The target was large ribosomal subunit protein uL18 from Deinococcus radiodurans.

Target sequence: ATATTIRRKLRTRRKVRTTTAASGRLRLSVYRSSKHIYAQIIDDSRGQTLAAASSAALKSGNKTDTAAAVGKALAAAAAEKGIKQVVFDRGSYKYHGRVKALADAAREGGLDF

Starting minibinder sequence: SEEALKAEVGQLMLAFMTLAQEQRMRAGPDPDGERGMQRPFDLLDEVEDRLSPARAREVLLRAMAEIAERPMSASEAADILARVFEEVRQ

Folding the sequences together gives this model.
Amino acid sequence: ATATTIRRKLRTRRKVRTTTAASGRLRLSVYRSSKHIYAQIIDDSRGQTLAAASSAALKSGNKTDTAAAVGKALAAAAAEKGIKQVVFDRGSYKYHGRVKALADAAREGGLDF
Amino acid sequence: SEEALKAEVGQLMLAFMTLAQEQRMRAGPDPDGERGMQRPFDLLDEVEDRLSPARAREVLLRAMAEIAERPMSASEAADILARVFEEVRQ
Repeated sequence: ATATTIRRKLRTRRKVRTTTAASGRLRLSVYRSSKHIYAQIIDDSRGQTLAAASSAALKSGNKTDTAAAVGKALAAAAAEKGIKQVVFDRGSYKYHGRVKALADAAREGGLDF
Repeated sequence: SEEALKAEVGQLMLAFMTLAQEQRMRAGPDPDGERGMQRPFDLLDEVEDRLSPARAREVLLRAMAEIAERPMSASEAADILARVFEEVRQ
């Protein structure tokens, strides 16, 4: 990775961590591979994952539809635990494509961020 | 059935990522932190693609059993997955 990419990744994580600490909100974190997208809701104060979803358990489709399904599944898991307000943490990924599709679907499913 | 095994493998891949993240957070601060999770996630693609569902299940269960024993970094978790993957391939 280039130095610019590394600096953007570190800066984004620091900003998100500061916001979650100040607000007491949980953090929605996203990971993406060639085949799959994974999302989880993390309580940083306890070091716990409270909800998670991934495309690995879903039938294949185009990657955008699959990412939306993961977002919807995450929101459903969150609702079962009474979680509504989170901070979206896209890490070093840009807010478009699969990451955006996941985020939009998670909002439609009731998550507030 | 193969369909049931594929579904189980998908659930185990999710469980693997959840376990590895929690053990990383329990291990305390480290320089790579959460960005280190990319390696094990990318490696899961290889396990799923290169092994039958039954063998992928075996790899995931064995790696998770080791990872569950103690806190560790994402890199250590990825190293365990890689080693178990290679052992099962032989």

All structures and binding outcomes here were computed, not measured.

Under E2S, F16L and R35E, the predicted affinity hardly moved, and the starting design was kept. Binder positions 2 and 16 made no lasting target contact before or after. On helix 2, E35 settled against target K9, L10 and R13, a basic patch that should suit an acid, while binder E22 lost its hold on target T49.

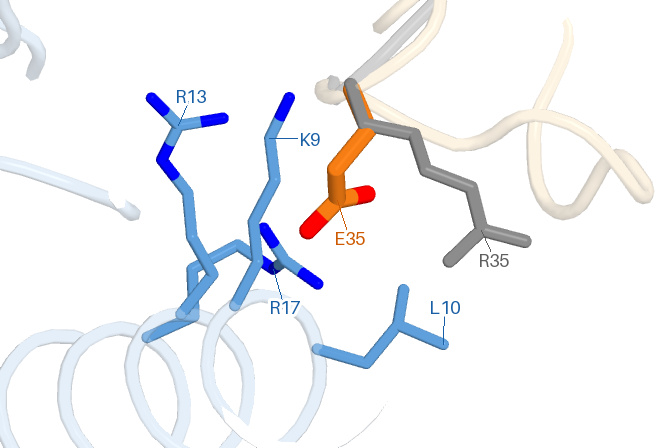
R35E near target K9, L10 and R13, with the old side chain gray, the new one orange and target residues blue. The close-ups each come from a single predicted structure, whose polar contacts are dashed; the text follows the consensus of the predictions, so the two can differ.

Against the starting design, the M25E and E34D mutant was predicted to be equivalent. E25 exchanged packing against target I42 and Q48 for a salt bridge with target R27, but sat near the target's like-charged D44. The shorter D34 kept its own bridge to R27 and lost side-chain hydrogen bonds to target S29 and Y31. Gains and losses may have cancelled.

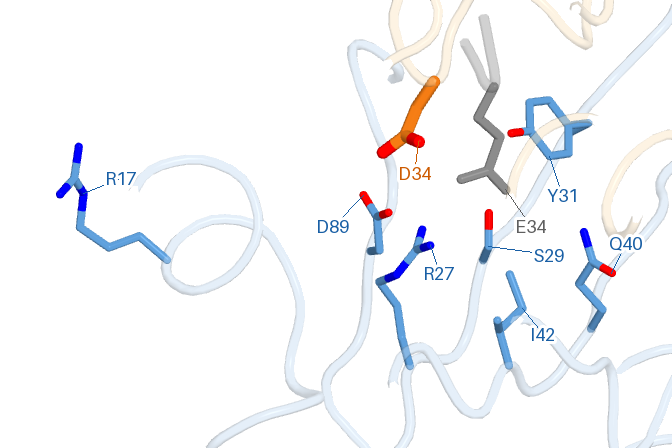
E34D among target R27, S29, Y31 and D89.

Following S75R, the binder was expected to bind about as strongly as before. Neither side chain engaged the target from this position on helix 4.

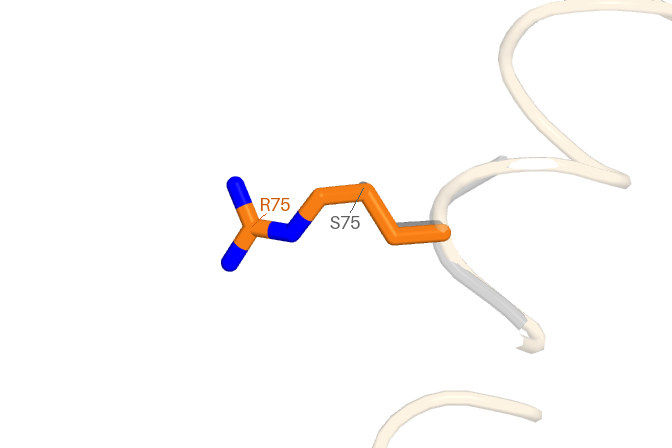
S75R, with no target residue near enough to draw.

D42E was modelled as affinity-neutral. On helix 2, aspartate had only grazed target R32 and S33, whereas the longer glutamate rested against S33. Elsewhere, binder L14 and T18 lost their contacts with target Y38.

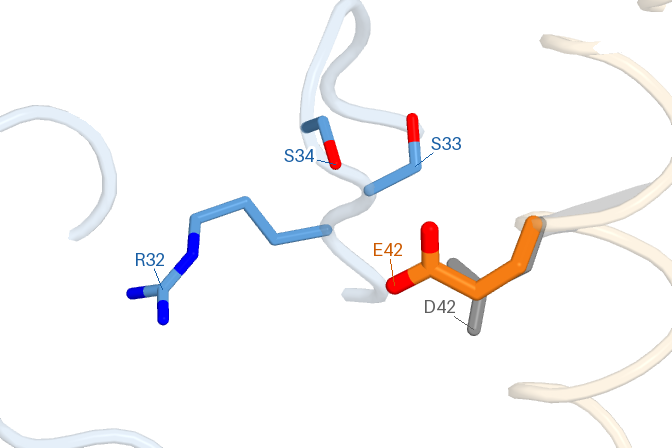
D42E beside target R32, S33 and S34.

In the M17W and T18W mutant, predicted recognition of the target was far poorer. On helix 1, W17 lay against target Y38, Q40 and A52, while W18 met target L50, A51 and A52 but lacked threonine's hydrogen bonds to Y38. The binder shifted and its L14 and Q21 lost packing, suggesting that two large rings together did not fit.

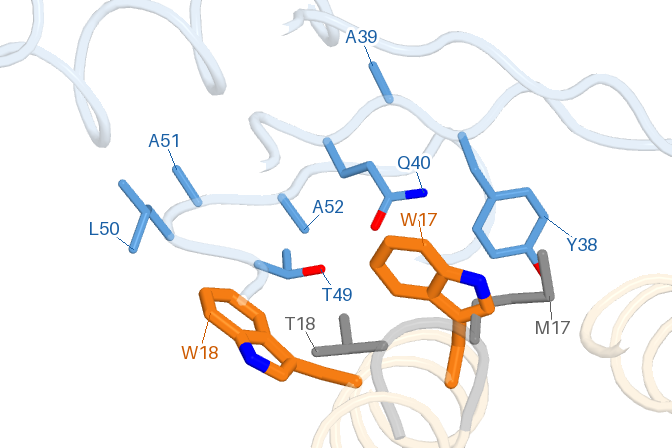
M17W and T18W with target Y38, Q40 and T49 to A52.

D45T was predicted to be strongly detrimental relative to the best design so far, still the starting one. From helix 2, D45 had hydrogen-bonded to target S33 and the backbone of S34 and K35. Threonine lost those bonds and reached target Y31 as the binder moved. In this design, the carboxylate seemed to anchor the helix to that loop.

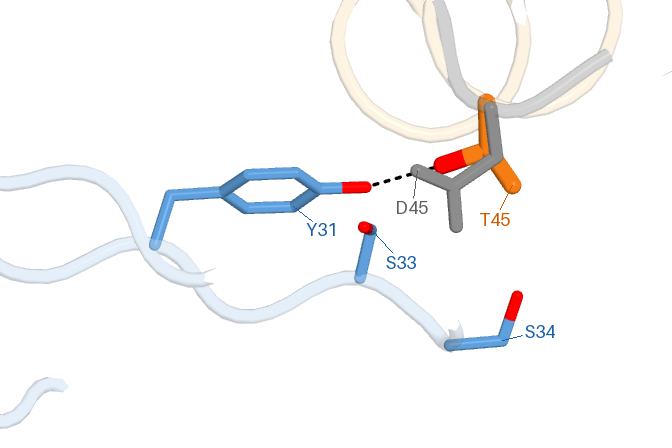
D45T near target Y31, S33 and S34, with the old binder laid onto the new pose.

Under Q21L and D45L, computed affinity moved sharply downward. L21 still met target I42 but no longer Q40. L45, whose side chain cannot hydrogen-bond, lay against target Y31, R32, S33 and Y38 in a displaced binder. Losing the loop bonds was a plausible cause, though neither replacement was tested alone.

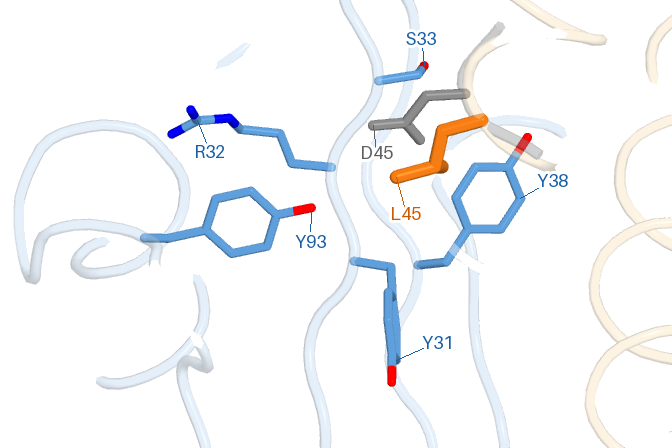
D45L near target Y31, R32, S33 and Y38, with the old binder laid onto the new pose.

M25Y came out level with the starting design in the predictions. Methionine had covered target I42, G47 and Q48, whereas tyrosine kept G47 and bonded to the backbone of target D44. Binder E34 meanwhile lost its links to target R27 and S29, perhaps offsetting that gain.

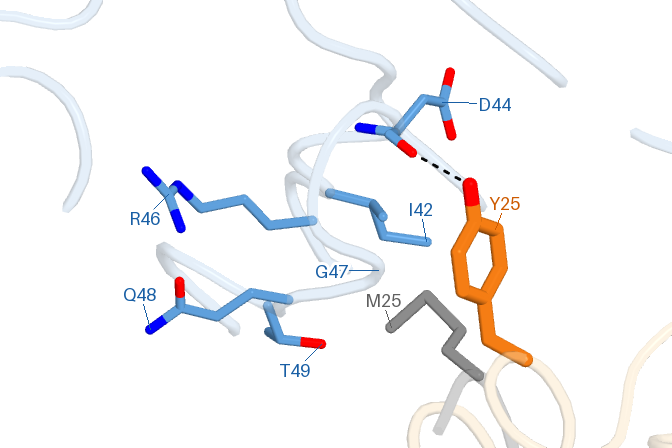
M25Y beside target I42, D44, G47 and Q48.

Following D45Y, the binder was predicted to bind much more weakly. Tyrosine reached target H36 and A56, bonding to the backbone of A56. This apparently did not make up for aspartate's bonds to the target's S33 to K35 loop.

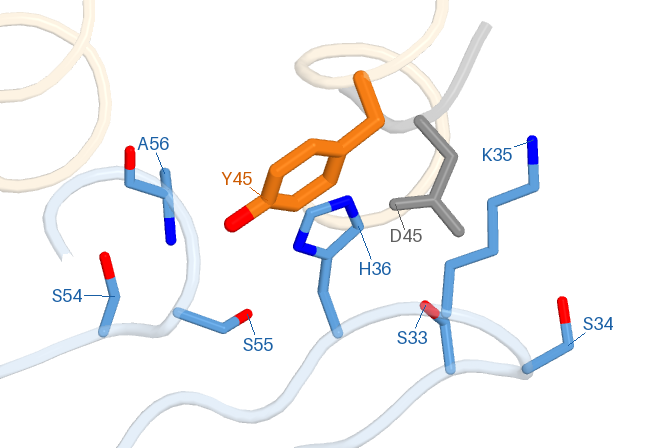
D45Y with target S33 to H36 and A56.

A7R was modelled as affinity-enhancing, and this mutant became the best design so far. Neither alanine nor arginine held a target contact at this helix 1 position, so the contacts did not explain the gain.

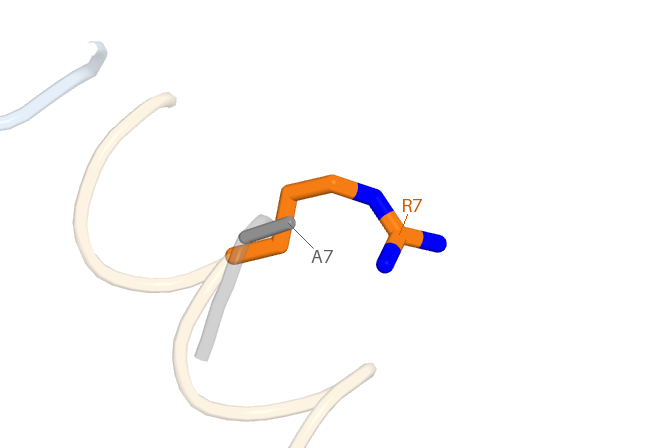
A7R, with no target residue near enough to draw.

In the mutant adding M13Q, T18I and D79E, predicted recognition was better, and all three were carried forward. Q13 stayed against target A56, and position 79 on helix 4 remained out of contact. I18 kept threonine's packing against target T49 and added A52, while binder L14 gained target S54. A nonpolar side chain may have suited A52, but the gain could not be assigned to one replacement.

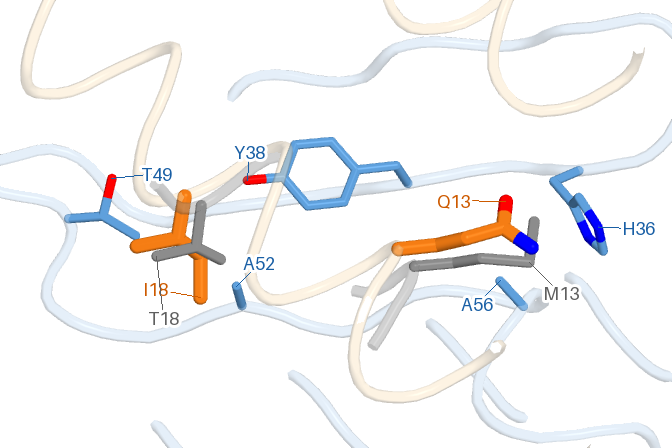
T18I and M13Q with target Y38, T49, A52 and A56.

G10I with Q11K was predicted to be neutral relative to the best design so far. I10 rested on target A56 and A57, which glycine had only brushed, while K11 lost glutamine's faint contact with A57. Binder L14, M17 and I18 each gave up some packing.

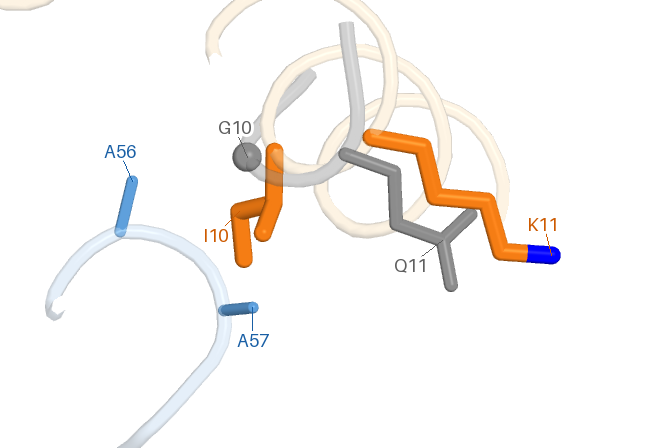
G10I and Q11K beside target A56 and A57.

Under G10W, M17D and Q21Y, predicted affinity fell steeply. W10 covered target A56 and A57. D17 traded packing against target Y31 for a hydrogen bond to target Q40, and Y21 left Q40 for target Y31 and R27. Placing a charge where methionine had lain against two aromatic rings may have been costly, though either new ring could also have contributed.

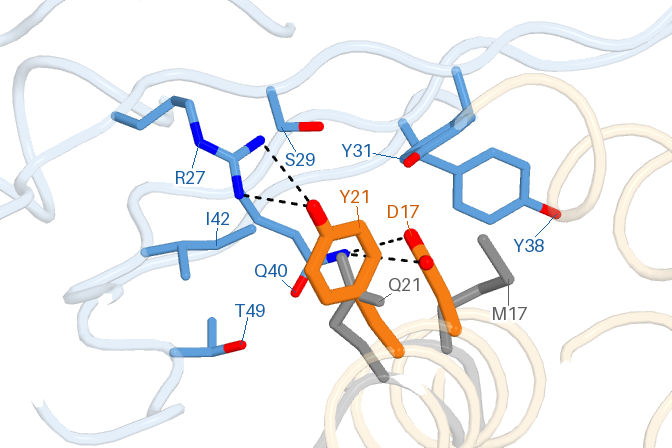
Q21Y and M17D among target R27, Y31, Y38, Q40 and I42.

Against the best design so far, the E2S and F41A mutant was computed to be better, and it took over. Position 2 stayed out of contact. On helix 2, F41 had pressed against target Y31 to S33 and H36 to Y38, whereas alanine only skimmed S33 and Y38. The backbone of binder M17 gained a hydrogen bond to target Q40. The ring may have crowded the interface despite its many contacts, although F41A was not tested alone.

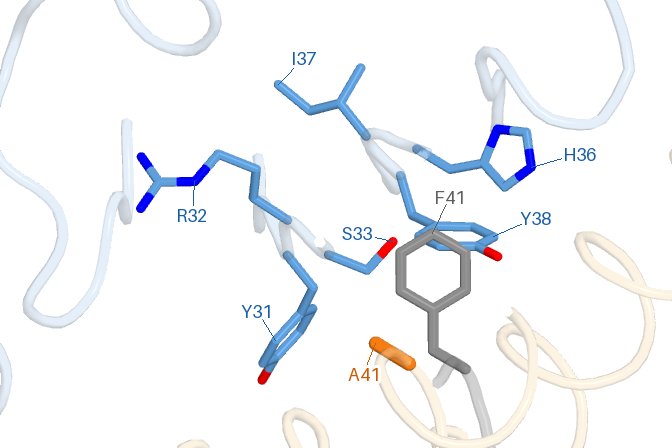
F41A facing target Y31 to S33 and H36 to Y38.

Following G33Y and D45Y, the binder was expected to bind about as strongly as before, and neither was kept. Y33, in a binder loop, grazed target R27 and D44. Y45 lost aspartate's hydrogen bonds but stayed against target K35. D45Y had earlier been very costly, so its effect apparently depended on its surroundings, perhaps the binder's A41 or Y33.

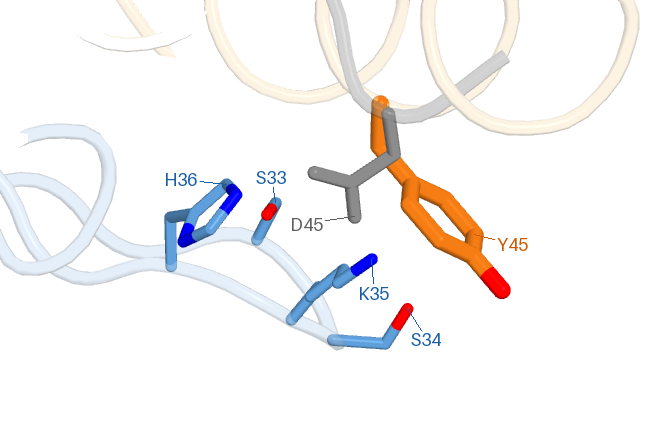
D45Y beside target S33, S34, K35 and H36.

Q11E was modelled as affinity-neutral. Glutamate sat more closely against target A57 than glutamine had. Binder E34, however, gave up its bonds to target R27 and Y31 and met target K9.

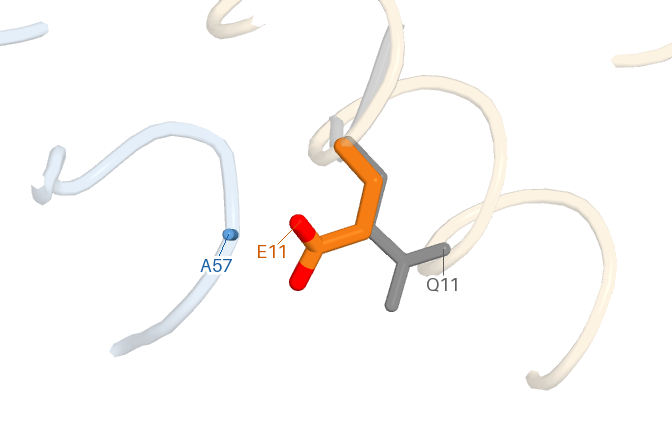
Q11E beside target A57.

In the Q11A, I18T and R35E mutant, predicted recognition was intact but no better. Position 11 still only brushed target A57. T18 kept target T49 but lost Q40 and A52, while E35 replaced a like-charge approach to target K9 with packing. Relief of that repulsion may have balanced the lost contacts.

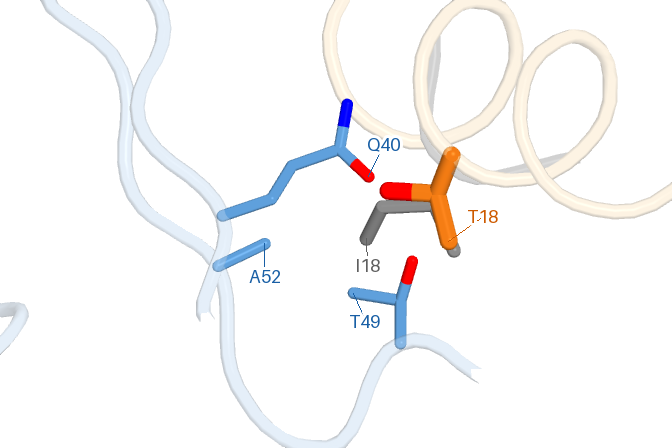
I18T with target Q40, T49 and A52.

Together, I18T, E34D and L44F were predicted to be detrimental relative to the best design so far. T18 again held only target T49, D34 kept the bridge to target R27, and F44 pressed on target Y38, which leucine had scarcely reached. Binder E48 and D49 lost contacts with target K35. I18T and E34D had each been tolerated in other mutants, which cast suspicion on L44F or the combination without isolating a cause.

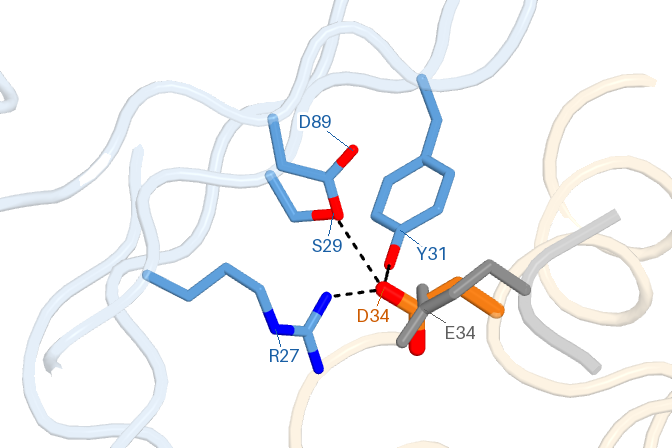
E34D among target R27, S29, Y31 and D89.

The best design overall carried E2S, A7R, M13Q, T18I, F41A and D79E. It was predicted to bind far better than the starting design, and its interface was modelled with confidence.

Final sequence: SSEALKREVGQLQLAFMILAQEQRMRAGPDPDGERGMQRPADLLDEVEDRLSPARAREVLLRAMAEIAERPMSASEAAEILARVFEEVRQ

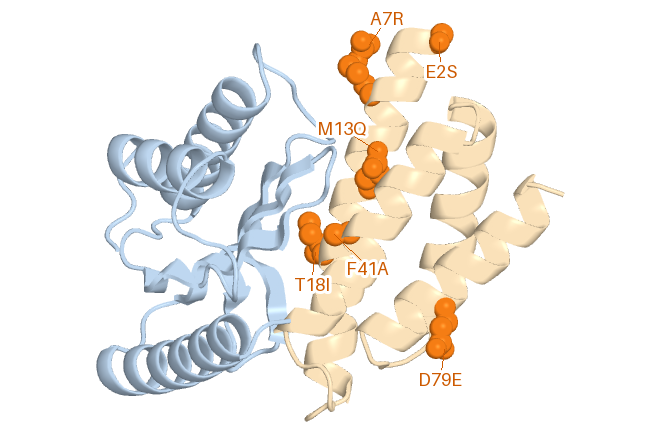
The final complex, with the target pale blue, the binder pale orange and side chains that differ from the start as orange spheres.

The predictions favored a binder whose helix 1 laid medium-sized, mostly nonpolar side chains across the target's strands: L14 on target A52 to S54, M17 on target Y31 and Y38, I18 on target Q40, T49 and A52, and Q21 and M25 on target I42. On helix 2 they favored acids facing basic and polar groups: E34 at target R27 and Y31, D45 at the target's S33 to K35 loop, and E48 and D49 at target K35. Between these, binder M37 and Q38 met target Y31 and R32 respectively, and a small side chain sufficed at position 41. Arginine was preferred at binder position 7, for no reason evident in the contacts.

The predictions disfavored paired tryptophans at binder positions 17 and 18, an acid at 17 combined with aromatics at 10 and 21, and F44 combined with T18 and D34. They also went strongly against every mutant that replaced D45 while F41 was present, leaving aspartate the safest predicted choice at that position.